The starting design, an 88-residue minibinder, sat against the UbiC transcription regulator-associated domain protein by pairing two of its strands with two strands of the target. All structures and binding effects described here were computed, and only experiments could confirm them.

Target sequence: MISFDKINPTSEIQSALNLSTSDSVFKLVRLRYVDTAPIVEVTTYIPTKLVPDLNKIDFSQASLYDELRKRNLPVTHVTRKLEVKKASSTISKTLKIKENDPVFYFHSYGDTKKDQKIEYSIATYRGDLNSFIIDLNIN

Starting design: MKKRVMVVLFIKIVEDGDNLYVPYVGLEVYKEADDPDDADGDRVDISVTHDPDTNILTITITAYDLDDDDVDPVSDIFEINLGKPPNQ

A model of the two together, with the target as the first chain:
């Protein structure tokens, strides 16, 4: 885990989560590895009003989706918008790749029960990956 | 009892000058359960559409538990911008 903060949402985050300027979000930044190689940086935004106690969780040890499920806010529908881009200077240093190397760039929009927006994520994956595994957990 | 649908999305980026594009997308779907007999009772619906104007490939995956009415279906929608392949 890189960071966990509470911030005021930008217009992008407000639109993605159906929030107003008076709302706040938790911002969780994580870096995931295979062995010692960083493969993805994920920034996740979650409305604070839906899960105000989330700031008490150590996400270096805990799963976000499991914590949401424990609170009866399971993520049951996800829209993932994928595009390919060239890596910026910042992301290239984070992922230990060269600037302008290709990356997979995801925006993810997670809903819980009845089309309620609960999670907005931006993920940047190394472009030399050839596959992604997605779990659709029924239960 | 936990039932699991695992999707493997196969995807590759091709670089052509300043442009990046995705020449193909592949999909494999696996159904797993703690009890193998439970996996046979699940349904996975997959639909694929392509918008030639935007070159966006949309894959919708919905998983149902046909044995338990109390379990709501789960879904993932992938909207994949394939980019601009080179002309001819």
């Amino acid at each position: 885990m890189i960071s966990f903060d509470k911030i005021n949402p930008t217009s992008e985050i407000q639109s993605a989560l159906n929030l107003s300027t008076s709302d706040s979000v938790f911002k969780l930044v994580r870096l995931r590895y295979v062995d010692t190689a960083p493969i993805v940086e994920v920034t996740t935004y979650i409305p604070t009003k839906l899960v105000p106690d989330l700031n008490k969780i150590d996400f270096s040890q805990a799963s976000l989706y499991d914590e949401l499920r424990k609170r009866n806010l399971p993520v049951t529908h996800v829209t993932r918008k994928l595009e390919v881009k060239k890596a910026s200077s910042t992301i290239s240093k984070t992922l230990k790749i060269k600037e302008n190397d290709p990356v997979f760039y995801f925006h993810s929009y997670g809903d819980t029960k009845k089309d309620q927006k609960i999670e907005y994520s931006i993920a940047t994956y190394r472009g030399d990956l050839n596959s992604f595994i997605i779990d659709l957990n029924i239960n | 009892m936990k039932k699991r649908v695992m999707v493997v999305l196969f995807i590759k980026i091709v670089e052509d000058g300043d442009n990046l594009y995705v020449p193909y997308v592949g999909l494999e779907v696996y159904k797993e359960a703690d009890d193998p007999d439970d996996a046979d009772g699940d349904r996975v619906d997959i639909s694929v559409t392509h918008d030639p104007d935007t070159n966006i490939l949309t894959i919708t995956i919905t998983a149902y538990d046909l044995d338990d009415d109390d379990v709501d279906p789960v879904s993932d929608i992938f909207e994949i911008n394939l980019g601009k392949p080179p002309n001819q």

Binder strand 1 made backbone hydrogen bonds along target residues Asn130 to Ile138, and strand 7 did the same along Thr76 to Leu82. The binder's Ile13 and Leu20 covered a patch around target Val84 and Pro102, while its Arg4, Asp18 and Asp76 formed salt bridges with target Asp135, Lys86 and Arg80, respectively. Each variant was made from and compared with the best design so far, called the reference.

## Variant 1: I11L

The strand 1 mutation I11L left predicted binding about the same. Leucine kept the backbone bond to target Asn130 and the packing against Phe104 and Phe132. It also reached target Leu82, without evident benefit, and was not retained.

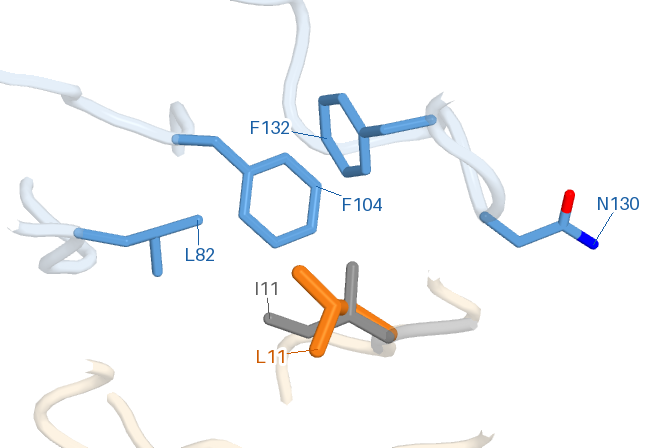
I11L, with the old side chain in gray, the new in orange, and target Leu82, Phe104, Asn130 and Phe132 in blue. Each close-up shows one of several predicted models, with close polar atoms joined by dashes; the text follows the consensus of the predictions, so the two can differ.

## Variant 2: D76P and N81W

Combining D76P and N81W in strand 7 gave a far poorer predicted binder, and both were discarded. Proline lost the salt bridge to target Arg80, while tryptophan kept the backbone bond to target Leu82 but lost contact with Glu83. Proline lacks an amide hydrogen and may also have strained the strand, but the two effects could not be separated.

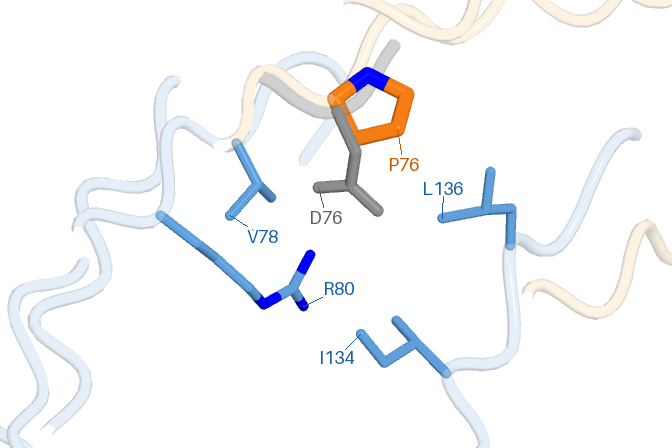
D76P with target Val78, Arg80, Ile134 and Leu136.

## Variant 3: R4K and L20H

With R4K and L20H, the design was predicted to bind far more weakly and was set aside. It could not be placed reliably on the target, so its contacts were unknown. Binder Arg4 had paired with target Asp135, and Leu20, in strand 3, had covered target Val84, Lys85, Lys86 and Pro102, a surface that might suit polar histidine poorly.

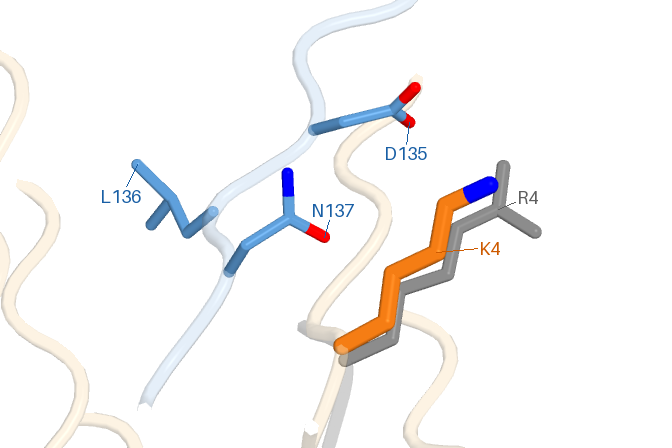
R4K with target Asp135, Leu136 and Asn137.

## Variant 4: M6R

M6R, in strand 1, produced a better predicted binder and became the reference. Like methionine, arginine lay against target Ile133, but it added a salt bridge to Asp135. The gain probably came from a side chain long enough to preserve the packing while delivering a complementary charge.

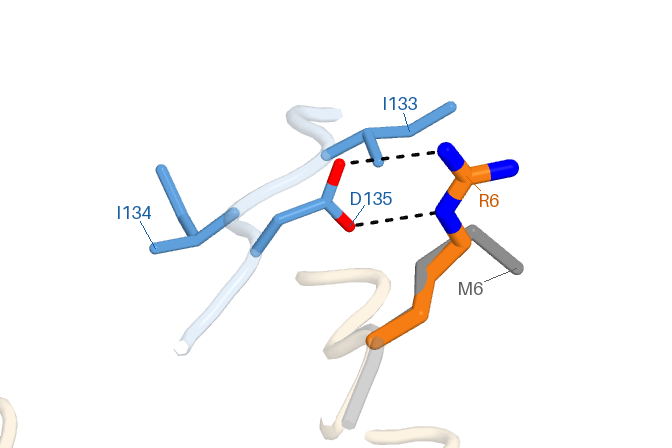
M6R with target Ile133, Ile134 and Asp135.

## Variant 5: R4K

On its own, R4K made little difference to predicted binding and was not kept. Lysine maintained the salt bridge to target Asp135 and also touched Asn137. This pointed to L20H as the likelier cause of the loss in variant 3, although binder Arg6 was now present and could have compensated.

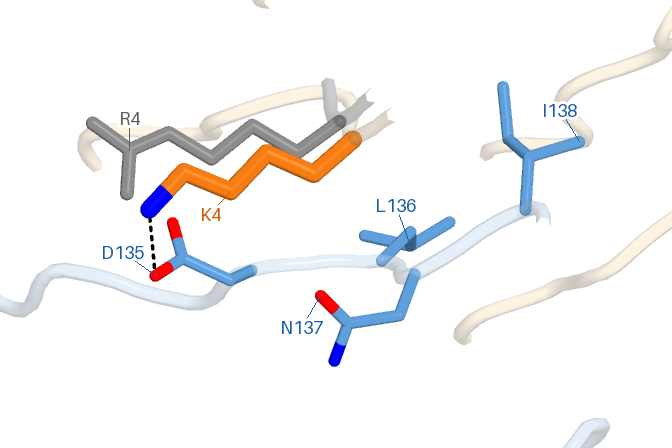
R4K with target Asp135, Leu136, Asn137 and Ile138.

## Variant 6: I13A and L27M

The variant carrying I13A and L27M was predicted to bind about as tightly as the reference, which stood. At loop position 13, alanine still touched target Val84 and Phe104 but no longer reached Pro102, Val103 or Gly127. Binder position 27, in strand 4, had no stable target contact with either residue. New packing elsewhere, including binder Ile61 against target Leu136, may have offset the losses.

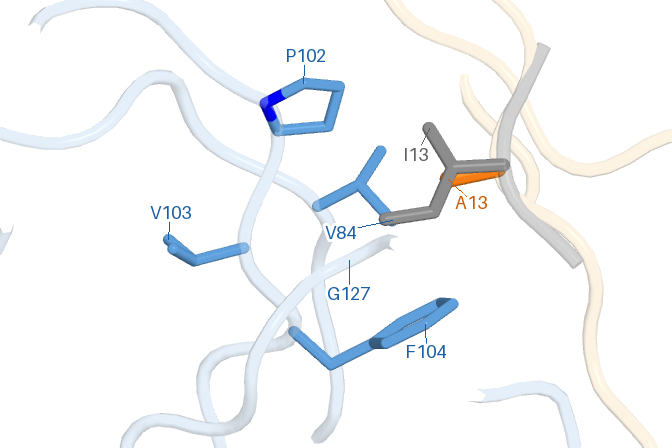
I13A with target Val84, Pro102, Val103, Phe104 and Gly127.

## Variant 7: D65E

Predicted binding was essentially unchanged by D65E, in strand 6. Aspartate had touched target Ile138 and hydrogen-bonded to Asn139, whereas the longer glutamate only grazed them. These contacts apparently contributed little, and aspartate stayed.

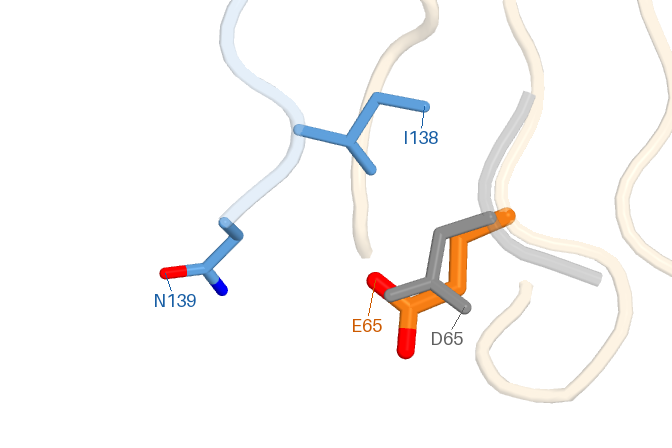
D65E with target Ile138 and Asn139.

## Variant 8: I11L

Repeated in the M6R background, I11L again gave a comparable predicted binder and was not adopted. Leucine added target Leu82 to its contacts as before, while binder Leu9 lost its packing against target Phe132. Either isomer seemed to suit this hydrophobic site.

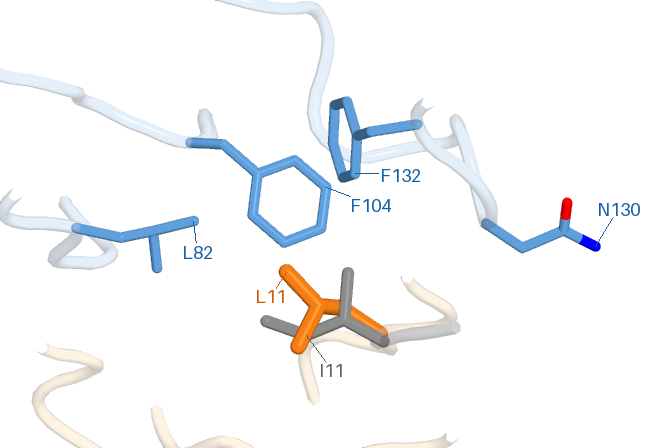
I11L with target Leu82, Phe104, Asn130 and Phe132.

## Variant 9: M1G and F78I

With M1G and F78I together, the design was predicted to bind more tightly, and both mutations were carried forward. The binder's first residue only brushed target Asn139 before and after. In strand 7, isoleucine kept phenylalanine's contact with target Ile134 but not with Arg80, and binder Ile61 regained contact with target Leu136. A smaller, β-branched residue may have fitted the strand better, but neither mutation was tested alone.

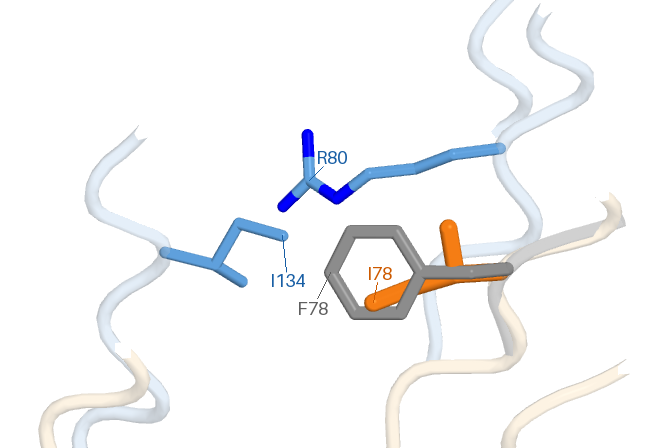
F78I with target Arg80 and Ile134.

## Variant 10: D42I

A better predicted binder resulted from D42I, in strand 5, and this variant became the reference. Both side chains rested against target Ile138, so the difference probably lay in their chemistry. Isoleucine offered a nonpolar partner, whereas a carboxylate would have shed water there with no compensating charge.

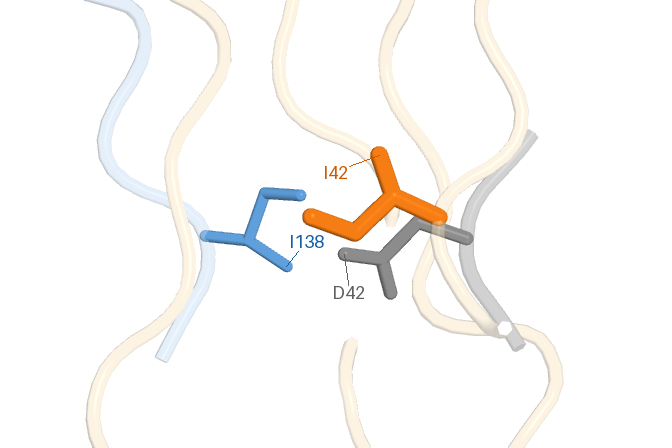
D42I with target Ile138.

## Variant 11: Y21W

Y21W, in strand 3, had no appreciable effect on predicted binding. Both aromatic residues made only glancing contact with target Val84, so the larger ring apparently added no useful surface. Tyrosine was retained.

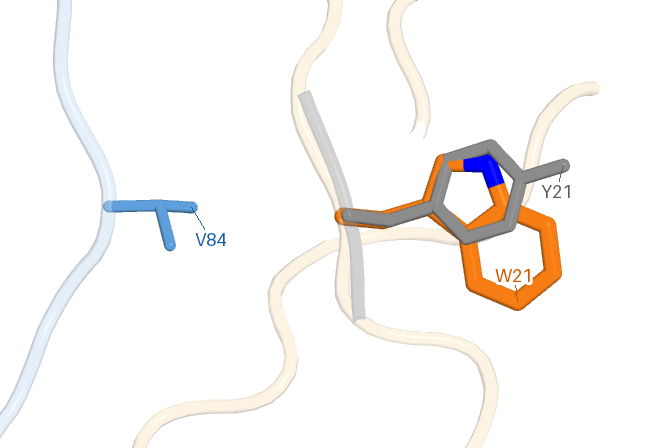
Y21W with target Val84.

## Variant 12: K2E and E79D

The pair K2E and E79D left predicted binding level with the reference, and neither was kept. The charge reversal at binder position 2 loosened a contact with target Asn139. In strand 7, aspartate preserved the backbone bonds to target Arg80 and Leu82 and the packing against Lys81.

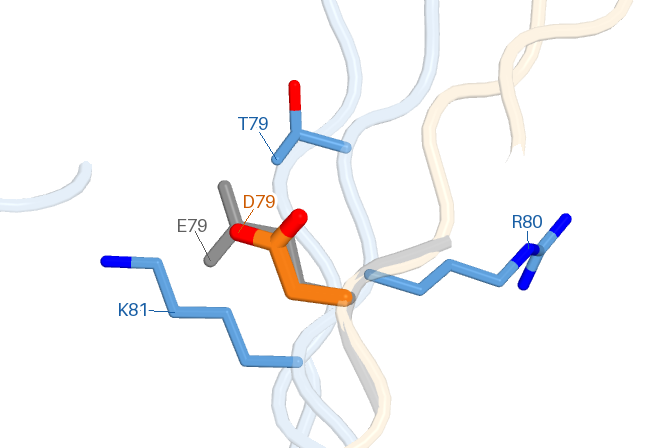
E79D with target Thr79, Arg80 and Lys81.

## Variant 13: E79D

E79D alone gave neither a better nor a poorer predicted binder, and glutamate remained. The same bonds to target Arg80 and Leu82 persisted, suggesting that this position acted mainly through its backbone. By comparison with variant 12, K2E also appeared close to neutral.

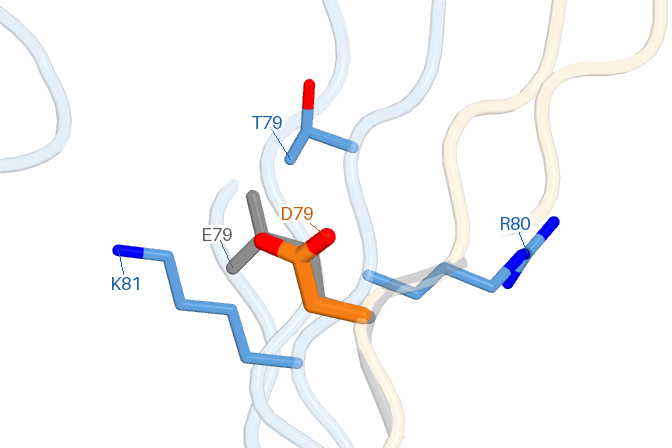
E79D beside target Thr79, Arg80 and Lys81.

## Variant 14: V8I

After V8I, in strand 1, predicted binding was much as before. Valine scarcely reached target Ser131 and Phe132, and isoleucine's extra carbon did not change that. The mutation was not carried forward.

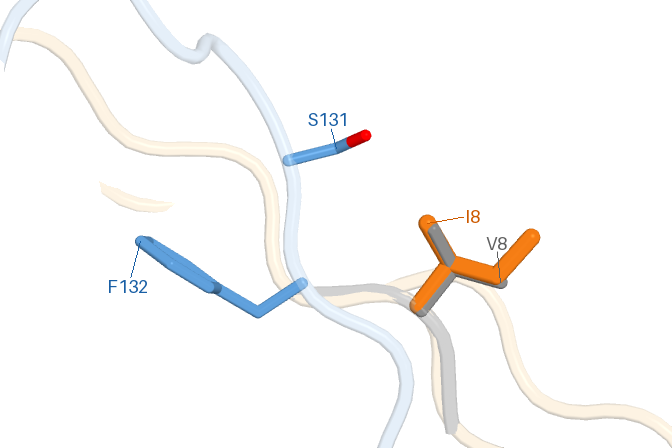
V8I with target Ser131 and Phe132.

## Variant 15: A63I

The strand 6 mutation A63I yielded a similar predicted binder, leaving the reference in place. Isoleucine touched target Leu136 and Ile138, as alanine had. Binder Asp65 gained contact with target Ile138 while binder Lys3 and Ile42 lost it, so the added bulk seemed merely to redistribute the packing.

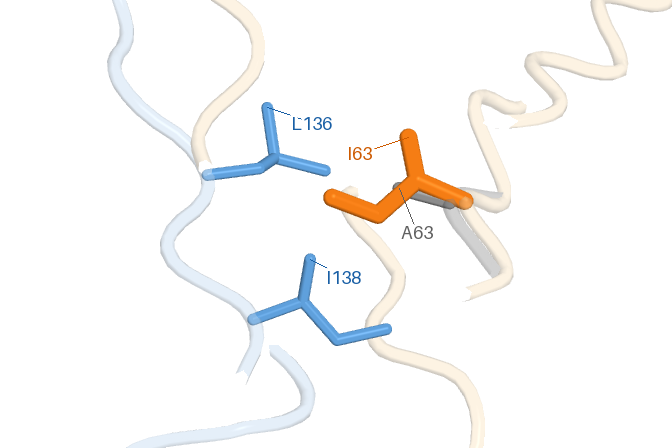
A63I with target Leu136 and Ile138.

## Variant 16: L9I

With L9I, in strand 1, the design was predicted to bind about equally well. The backbone bond to target Phe132 held, while side-chain packing shifted from Phe132 to Ile134. One hydrophobic contact apparently replaced another, and leucine was kept.

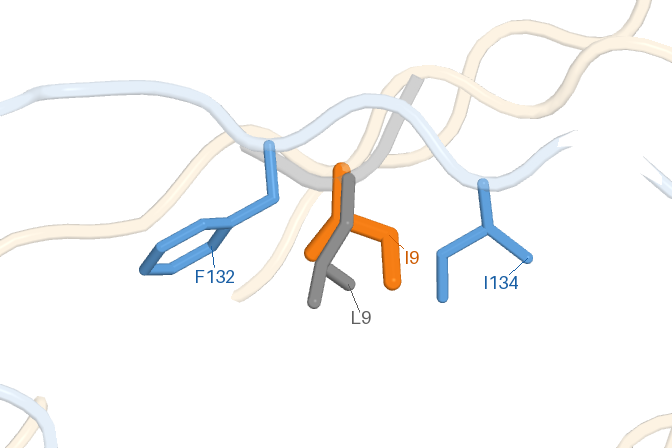
L9I with target Phe132 and Ile134.

## The final design and the target's preferences

The best design overall was variant 10, which carried M1G, M6R, D42I and F78I. It was predicted to bind far more tightly than the starting design, and its interface was modelled with confidence.

Final design: GKKRVRVVLFIKIVEDGDNLYVPYVGLEVYKEADDPDDADGIRVDISVTHDPDTNILTITITAYDLDDDDVDPVSDIIEINLGKPPNQ

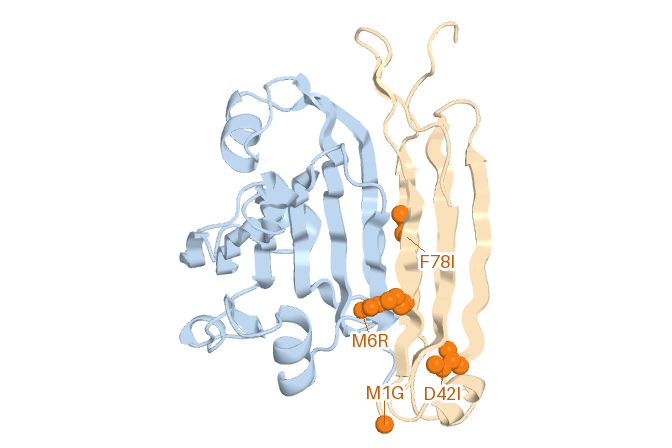
The final complex, with the target in pale blue, the binder in pale orange and side chains that differ from the start as orange spheres.

The predictions favored a binder that paired with both target strands, through the backbones of its odd-numbered residues from 3 to 11 and from 75 to 81. Aliphatic side chains at binder positions 9, 11, 78 and 80 suited the surface formed by target Leu82, Phe104, Phe132 and Ile134. The clearest preferences, each isolated by a single mutation, were for arginine at binder position 6, joining a basic residue at position 4 opposite target Asp135, and for a hydrophobic residue at position 42 against target Ile138. Conservative changes at binder positions 8, 9, 11, 21, 65 and 79 mattered little.

The predictions also favored keeping binder Leu20 on the patch around target Val84, and binder Asp76 opposite target Arg80. Histidine at binder position 20, proline at 76 and tryptophan at 81 appeared best avoided, although each was seen only alongside a second mutation.